# Antibody variants against the KH-like domain of Der

The target was the KH-like domain of the GTPase Der from Porphyromonas gingivalis.

Target sequence: TRIPTHKLNEVMLPIIEATPPPATKGKYIKIKYVMQLPTAVPSFAFFANLPQWVKEPYKRFLENQIRAHWDFCGTPINIFIREK

Starting antibody Fv, numbered sequentially along each chain: VH: QVQLQESGPGLVKPSQTLSLTCSFSGFPYPISFLAFGWIRQPSGKGLEWLAHIFRDDGKYYNPSLKSRLTISKDTSKNQVSLKITSVTAADTAVYFCAHIRMSQGALVYWGQGTLVTVSS VL: DIQMTQSTSSLSASVGDRVTITCRASQSIDGDLNWYQQKPGKAVKLLIYYTGFLQPGVPSRFSGSGSGTDYTLTISSLQQEDFATYFCQQGEGLPFTFGQGTKLEIK

The two are predicted to dock like this:
């Protein structure tokens, strides 16, 4: 079942605030919002100002947090970081 | 429920230092993980962003007041403080503290505000 | 500094009306526009962050839109509790700055 955008942001934005992406070369990555894409494999787009600086370990953290709050029964989840 | 409460002196004489404290309750994370700021509103006027403090203790001061402002965070007391030196009547305002979500620059939760009057 | 202008300082409206409040930035703020509600004696309330996202607990009659320099807050069917002052605020550049406010009053 698709997660409504408002619920997704209500849960995920505070988590990201508490554990933000590492700053790189003095630049702060700002994740503005998240939404689930209308795809067969559950896919989540996180919209950021500097998407190229979000590294794979942080994407894994985001996936783990999504799985901690919604049951996907081990189904693959895609995490995309997009420029807003 | 998240709550922020400002505490201040009410009345301060010109040239003295104004000290404000914000106390927190109900946050799901320790305040050491969060950013906070101070905003003021003179009577009948708009809102002015004064200062904020990041989770890593990084600080920002509005350049128009920079030399007079000091912000600090005391995680053991669950408090954030602001000092304004050399106050004048122009510093009379309601002072608010707020929790900032820095990714949007949004003031997510605010206190009720505390009035500070600068008068001789 | 990025200046925020709310062209209307005061609006009169009736319960049930559709109300639109506008906000203009002196330069593009790339959607980093937040809206707040202020009532006397109450803590200021965040309504909308990043142009159009509703803060949890905010009624769905509130909506936001805009891009670049021009942003709007819309209340689709005004309720008695919505009479208040509304501020826009940009979160793009430091210092973060506010519009001067729009007071929404009972007609």
């Amino acid at each position: 079942t698709r997660i409504p955008t408002h619920k997704l942001n209500e849960v995920m934005l505070p988590i990201i605030e508490a554990t933000p992406p590492p700053a790189t070369k003095g630049k702060y990555i700002k994740i503005k919002y998240v939404m689930q894409l209308p795809t067969a494999v559950p896919s989540f787009a996180f919209f950021a100002n500097l998407p190229q600086w979000v590294k794979e370990p942080y994407k894994r953290f985001l996936e783990n947090q999504i799985r901690a709050h919604w049951d996907f029964c081990g189904t693959p989840i895609n995490i995309f970081i997009r420029e807003k | 429920q998240v709550q922020l409460q400002e505490s201040g002196p009410g009345l301060v004489k010109p040239s003295q230092t104004l000290s404000l404290t914000c106390s927190f309750s109900g946050f799901p994370y320790p305040i050491s993980f969060l950013a906070f700021g101070w905003i003021r509103q003179p009577s009948g006027k708009g809102l002015e962003w004064l200062a904020h403090i990041f989770r890593d203790d990084g600080k920002y001061y509005n350049p128009s007041l920079k030399s007079r402002l000091t912000i600090s965070k005391d995680t053991s007391k669950n408090q954030v403080s602001l000092k304004i030196t050399s106050v004048t009547a122009a510093d009379t305002a309601v002072y608010f503290c707020a929790h900032i979500r820095m990714s949007q620059g949004a003031l997510v939760y605010w206190g009720q505000g505390t009035l500070v009057t600068v008068s001789s | 500094d990025i200046q925020m202008t709310q062209s209307t300082s005061s609006l009169s409206a009736s319960v049930g009306d559709r109300v639109t409040i506008t906000c203009r930035a002196s330069q593009s703020i790339d959607g980093d526009l937040n809206w707040y509600q202020q009532k006397p004696g109450k803590a200021v309330k965040l309504l909308i962050y990043y142009t159009g996202f509703l803060q949890p607990g905010v009624p769905s009659r509130f909506s936001g839109s805009g891009s670049g320099t021009d942003y709007t807050l819309t209340i689709s069917s005004l309720q008695q509790e919505d009479f208040a002052t509304y501020f826009c605020q940009q979160g793009e550049g430091l210092p973060f700055t506010f519009g001067q406010g729009t007071k929404l009053e009972i007609k």

All structures were predicted, and each mutation's effect was judged from a computed score for the interface, not from measurement.

Variant 1. Combining VH p.Arg55Tyr, VH p.Ser103Glu and VL p.Phe53Met gave a design that ranked far worse than the start. Originally, VH Arg55 hydrogen-bonded to the backbone of target Ala18, VH Ser103 bonded to target Ile31 and Lys32, and VL Phe53 rested against target Thr5 and Tyr33. The variant could not be placed reliably on the target, and no single mutation could be blamed.

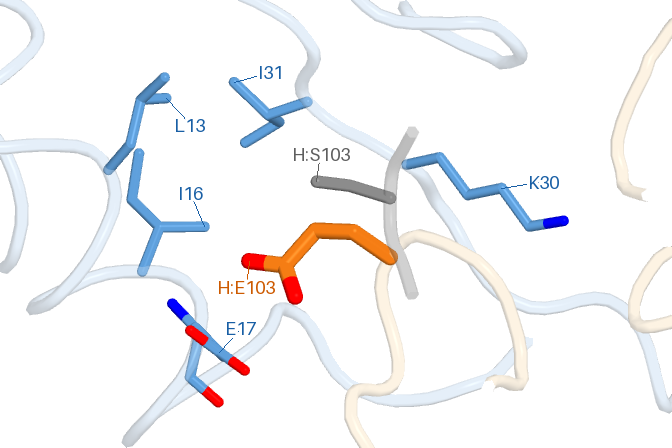
VH p.Ser103Glu near target Glu17, Lys30 and Ile31, with the old side chain gray, the new one orange and target residues blue. Throughout, dashed lines are the polar contacts of just the one model drawn; the discussion ignores those that don't recur across predictions.

Variant 2. VH p.Arg101Lys with VL p.Phe53Leu ranked far lower than the start. VH Arg101, in CDR-H3, had lain against target Leu13 and formed a salt bridge with target Glu17. Lysine kept the charge without the broad guanidinium group, while leucine removed an aromatic ring. Either loss might explain why no dependable binding mode emerged.

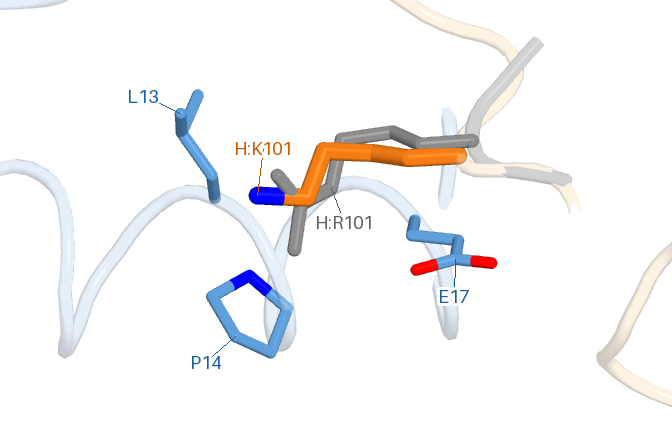
VH p.Arg101Lys, overlaid on the earlier design's pose, beside target Leu13, Pro14 and Glu17.

Variant 3. On its own, VH p.Leu34Asn was far inferior to the start by the score. This CDR-H1 leucine had packed against target Glu17, and with asparagine the antibody's placement became uncertain. The side chains are similar in size, so the position may need a nonpolar surface beside the glutamate.

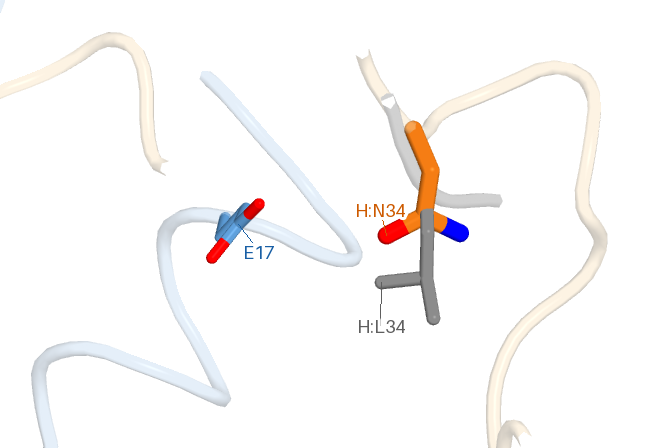
VH p.Leu34Asn next to target Glu17.

Variant 4. With VL p.Tyr50Gly, the design ranked far worse than the start. The CDR-L2 tyrosine had contacted target Lys32, Tyr33 and Lys84, a patch suited to a ring that can lie against both aromatic neighbors and lysine carbon chains. Glycine offered no such surface, which probably explains why the predicted complex became unreliable.

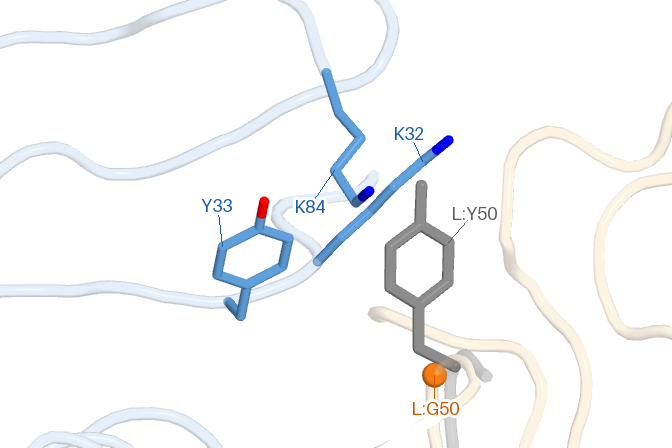
VL p.Tyr50Gly with target Lys32, Tyr33 and Lys84.

Variant 5. VH p.Ser103Glu alone ranked better than the start and became the best design so far. Glutamate kept the packing against target Lys30 and the backbone hydrogen bond to target Lys32. The bond to the backbone of target Ile31 passed to VH Gln104, while VH Arg55 lost its bond to target Ala18. A negative charge near lysines may have helped, although no salt bridge appeared. This mutation alone therefore did not account for variant 1.

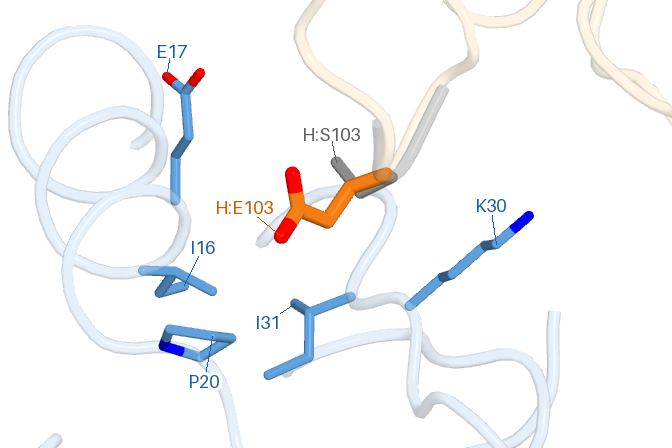
VH p.Ser103Glu among target Ile16, Glu17, Pro20, Lys30 and Ile31.

Variant 6. Adding VH p.His99Asn and VL p.Phe53Leu produced a variant that ranked far lower than the best design so far. VH His99 had hydrogen-bonded to target Glu17, and VL Phe53 had leaned on target Tyr33. The new complex was too uncertain to interpret. The leucine substitution also appeared in variant 2, but neither variant isolated its effect.

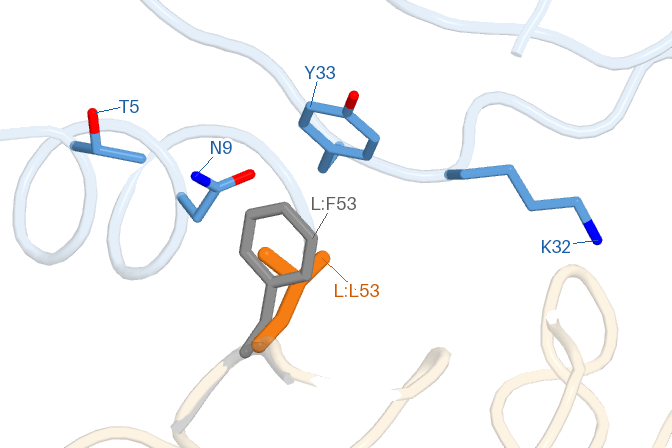
VL p.Phe53Leu, overlaid on the earlier design's pose, near target Thr5, Asn9, Lys32 and Tyr33.

Variant 7. Together, VH p.Leu34Ile, VL p.Asp30Ser and VL p.Tyr50Ser ranked worse than the best design so far. VH Ile34 only grazed target Glu17, and VL Ser50 reduced the tyrosine's broad packing to a faint contact with target Tyr33. VL position 30 was marginal before and after, and VH Glu103 lost its backbone bond to target Lys32. Thinner packing was a plausible cause.

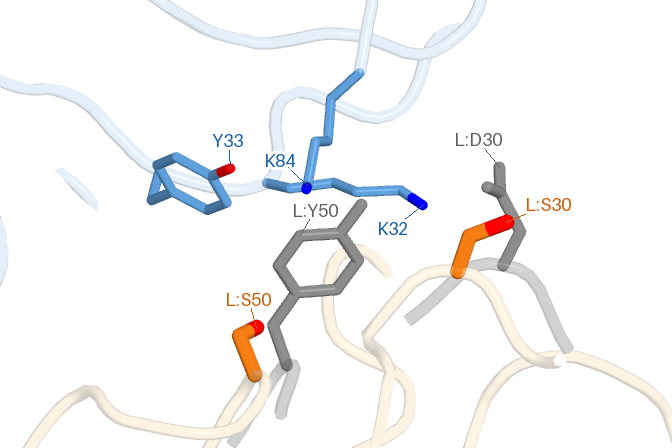
VL p.Tyr50Ser and VL p.Asp30Ser with target Lys32, Tyr33 and Lys84.

Variant 8. VH p.Tyr60His was superior by the score to the best design so far and was carried forward alongside VH Glu103. Neither tyrosine nor histidine at this CDR-H2 position made a consistent contact with the target, so the contacts did not explain the gain.

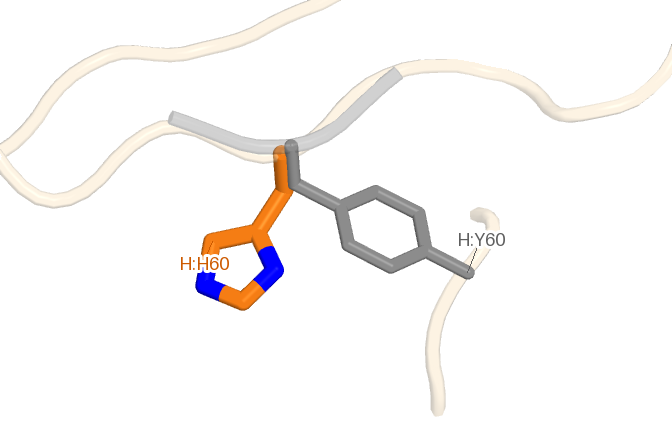
VH p.Tyr60His, with no target residue close enough to draw.

Variant 9. The combination of VH p.His99Ile, VH p.Arg101Lys and VL p.Pro56Arg ranked far worse than the best design so far. VH His99 and Arg101 had both engaged target Glu17, while VL Pro56 had sat against target Glu10. No trustworthy arrangement was predicted. Isoleucine's side chain cannot hydrogen-bond, so disruption around Glu17 was a reasonable suspect, though the VL mutation could also have contributed.

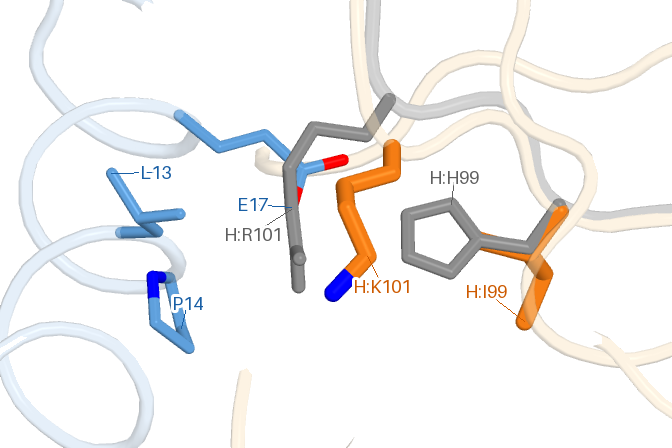
VH p.Arg101Lys and VH p.His99Ile, overlaid on the earlier design's pose, beside target Leu13, Pro14 and Glu17.

Variant 10. Paired, VH p.Tyr29Trp and VH p.Arg55Gly ranked far lower than the best design so far. VH Tyr29 had touched target Ala18, and VH Arg55 had covered target Pro20 while bonding to the backbone of target Glu17. The variant's position on the target was unresolved. A bulkier ring, the missing arginine or both might have been responsible.

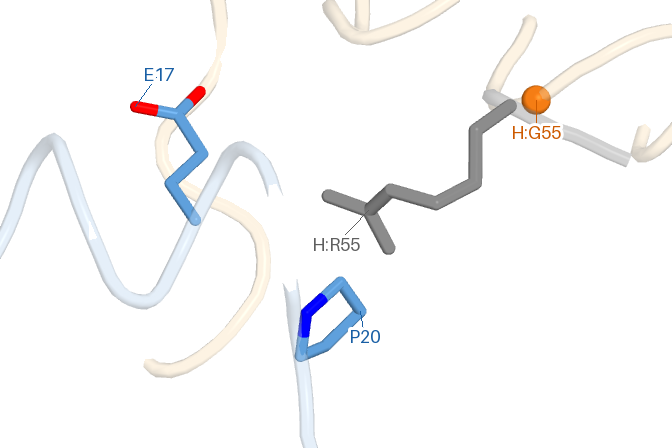
VH p.Arg55Gly, overlaid on the earlier design's pose, near target Glu17 and Pro20.

Variant 11. A design carrying VH p.Phe54Thr, VH p.Gly58Lys and VH p.Glu103Gly ranked higher and replaced variant 8 as the best design so far. VH position 54 made no lasting target contact either way, and VH Lys58 merely brushed target Tyr28. VH Gly103 gave up packing against target Lys30 and Ile31 but kept the backbone bond to target Lys32. Elsewhere, VL Asp32 and Glu92 gained salt bridges to target Lys84. Those may have helped, but no individual mutation could take the credit.

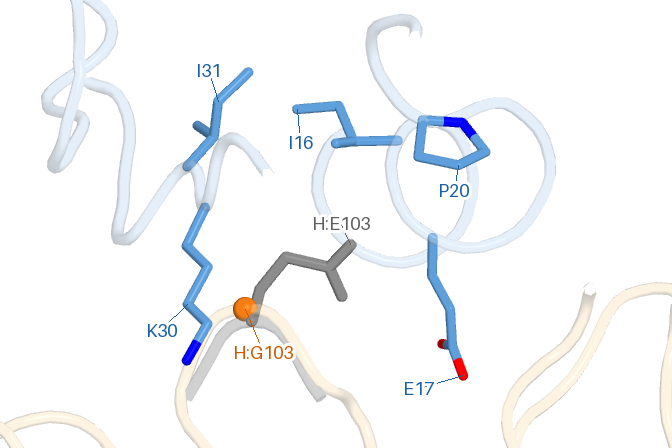
VH p.Glu103Gly among target Ile16, Glu17, Pro20, Lys30 and Ile31.

Variant 12. By the score, VH p.Leu34Val was inferior to the best design so far. Valine still packed against target Glu17, so no lost contact explained the drop. Taken with the asparagine and isoleucine variants, the result suggested that leucine's reach and shape mattered as well as its nonpolar character.

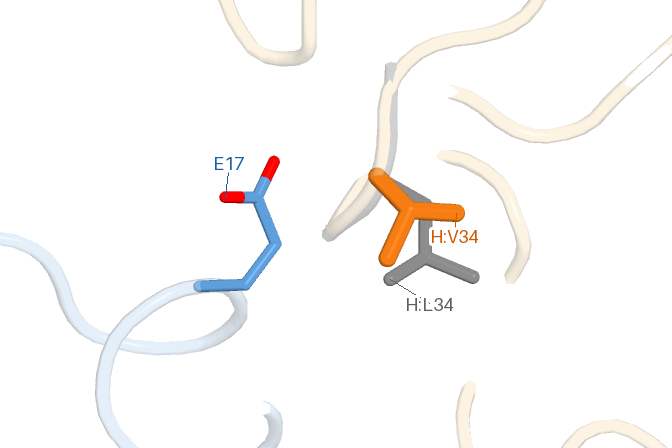
VH p.Leu34Val next to target Glu17.

Variant 13. VH p.Arg101Gly ranked far worse than the best design so far. It removed the side chain that had packed against target Glu17 and paired with its charge, leaving no convincing model of the complex. This single mutation showed that the arginine mattered in its own right, though added loop flexibility may have been part of the cost.

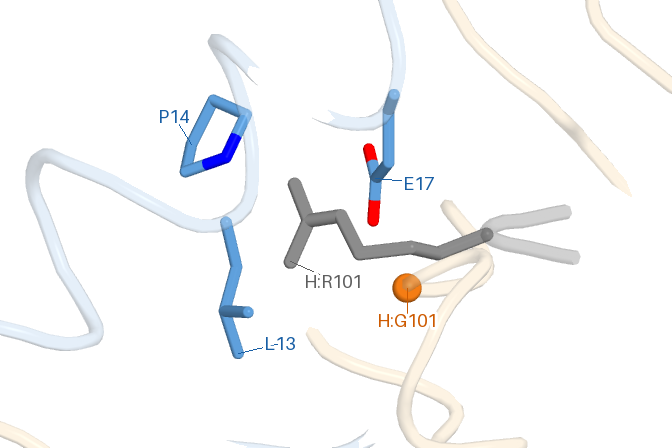
VH p.Arg101Gly beside target Leu13, Pro14 and Glu17.

Variant 14. After VH p.Gln104Phe, the antibody ranked far lower than the best design so far. Glutamine had hydrogen-bonded to the backbone of target Ile31 and Lys32. A phenyl ring cannot make those bonds and needs more room, which may be why the prediction found no secure placement.

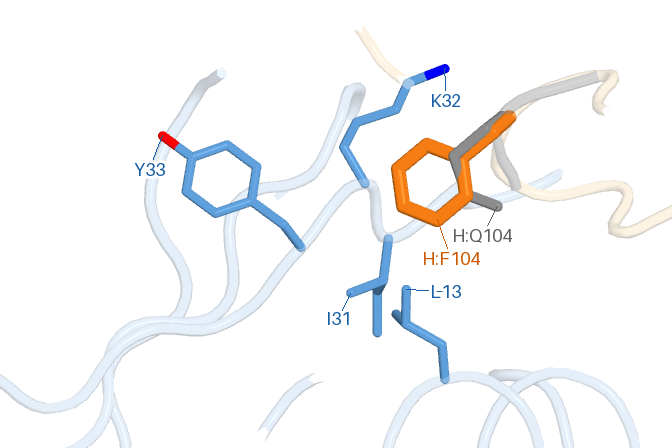
VH p.Gln104Phe, overlaid on the earlier design's pose, with target Leu13, Ile31, Lys32 and Tyr33.

Variant 15. Against the best design so far, VH p.Gly103Tyr ranked worse. Tyrosine packed against target Ile16, Lys30 and Ile31, bonded to the backbone of target Ile29 and retained the backbone bond to target Lys32. However, VH Asp56 lost its hydrogen bond to target Tyr28, VH His99 its packing against target Glu17, and VL Asp32 its salt bridge to target Lys84. Accommodating the ring seemed to cost more elsewhere than it gained locally.

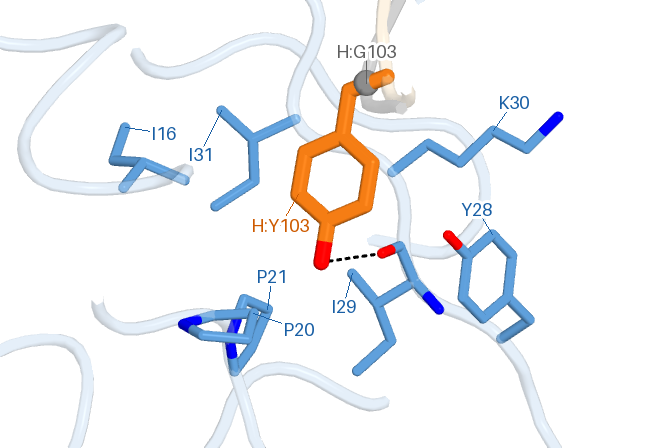
VH p.Gly103Tyr among target Ile16, Tyr28, Ile29, Lys30 and Ile31.

Variant 16. VH p.Tyr29Phe with VH p.Gly105Asp ranked better than the best design so far, and both were kept. VH Phe29 held the contact with target Ala18 and also reached target Pro14, a nonpolar patch suited to a ring without a hydroxyl. VH Asp105 formed a salt bridge with target Lys30 where glycine had made no regular contact, and VH Gln104 gained packing against target Lys32. Either mutation, or both, could have driven the gain.

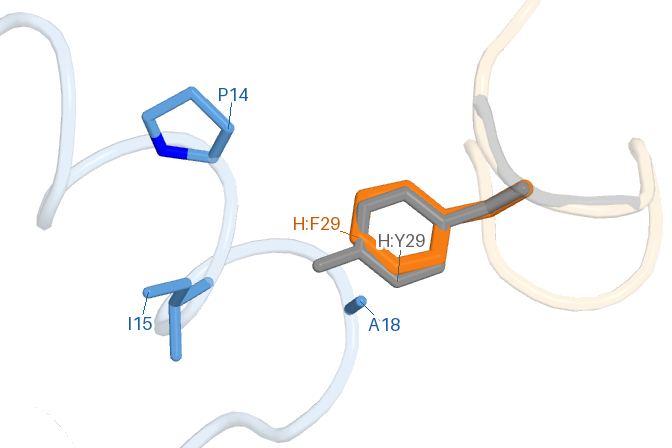
VH p.Tyr29Phe near target Pro14, Ile15 and Ala18.

Variant 16 was the best design overall, ranking far higher than the start with a confidently predicted interface. Its net mutations, all in VH, were p.Tyr29Phe, p.Phe54Thr, p.Gly58Lys, p.Tyr60His, p.Ser103Gly and p.Gly105Asp.

Final sequence: VH: QVQLQESGPGLVKPSQTLSLTCSFSGFPFPISFLAFGWIRQPSGKGLEWLAHITRDDKKHYNPSLKSRLTISKDTSKNQVSLKITSVTAADTAVYFCAHIRMGQDALVYWGQGTLVTVSS VL: DIQMTQSTSSLSASVGDRVTITCRASQSIDGDLNWYQQKPGKAVKLLIYYTGFLQPGVPSRFSGSGSGTDYTLTISSLQQEDFATYFCQQGEGLPFTFGQGTKLEIK

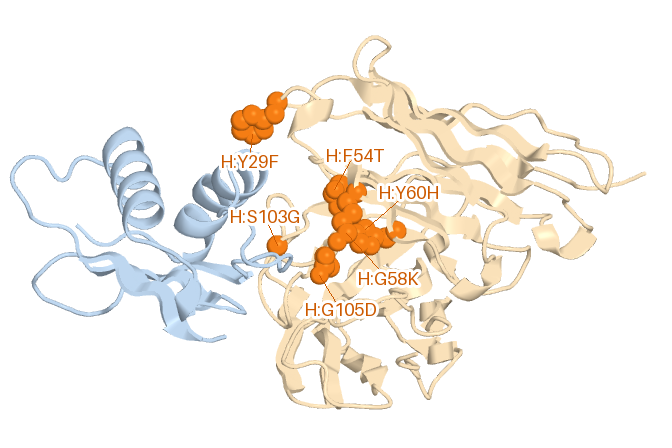
The whole final complex, with the target pale blue, the binder pale orange and side chains that differ from the start as orange spheres.

On the target's helix, the predictions favored a binder that surrounded Glu17 with leucine at VH 34, a hydrogen-bonding histidine at VH 99 and arginine at VH 101, although the final model showed that arginine packing without its earlier salt bridge. Nearby, the best design placed VH Phe29 against target Pro14 and Ala18, and VH Arg55 against target Pro20.

Along target Lys30 to Tyr33, they favored a backbone hydrogen bond from VH 103, where glycine sufficed, a polar glutamine at VH 104 and an aromatic ring at VL 50, with less direct support for one at VL 53. Acidic side chains at VH 105, VL 32 and VL 92 complemented the target's Lys30, Lys32 and Lys84. The rankings argued against replacing VH Leu34, stripping the side chain from VH Arg101 or VL Tyr50, and putting bulky rings at VH 103 or 104, even where a ring added contacts of its own.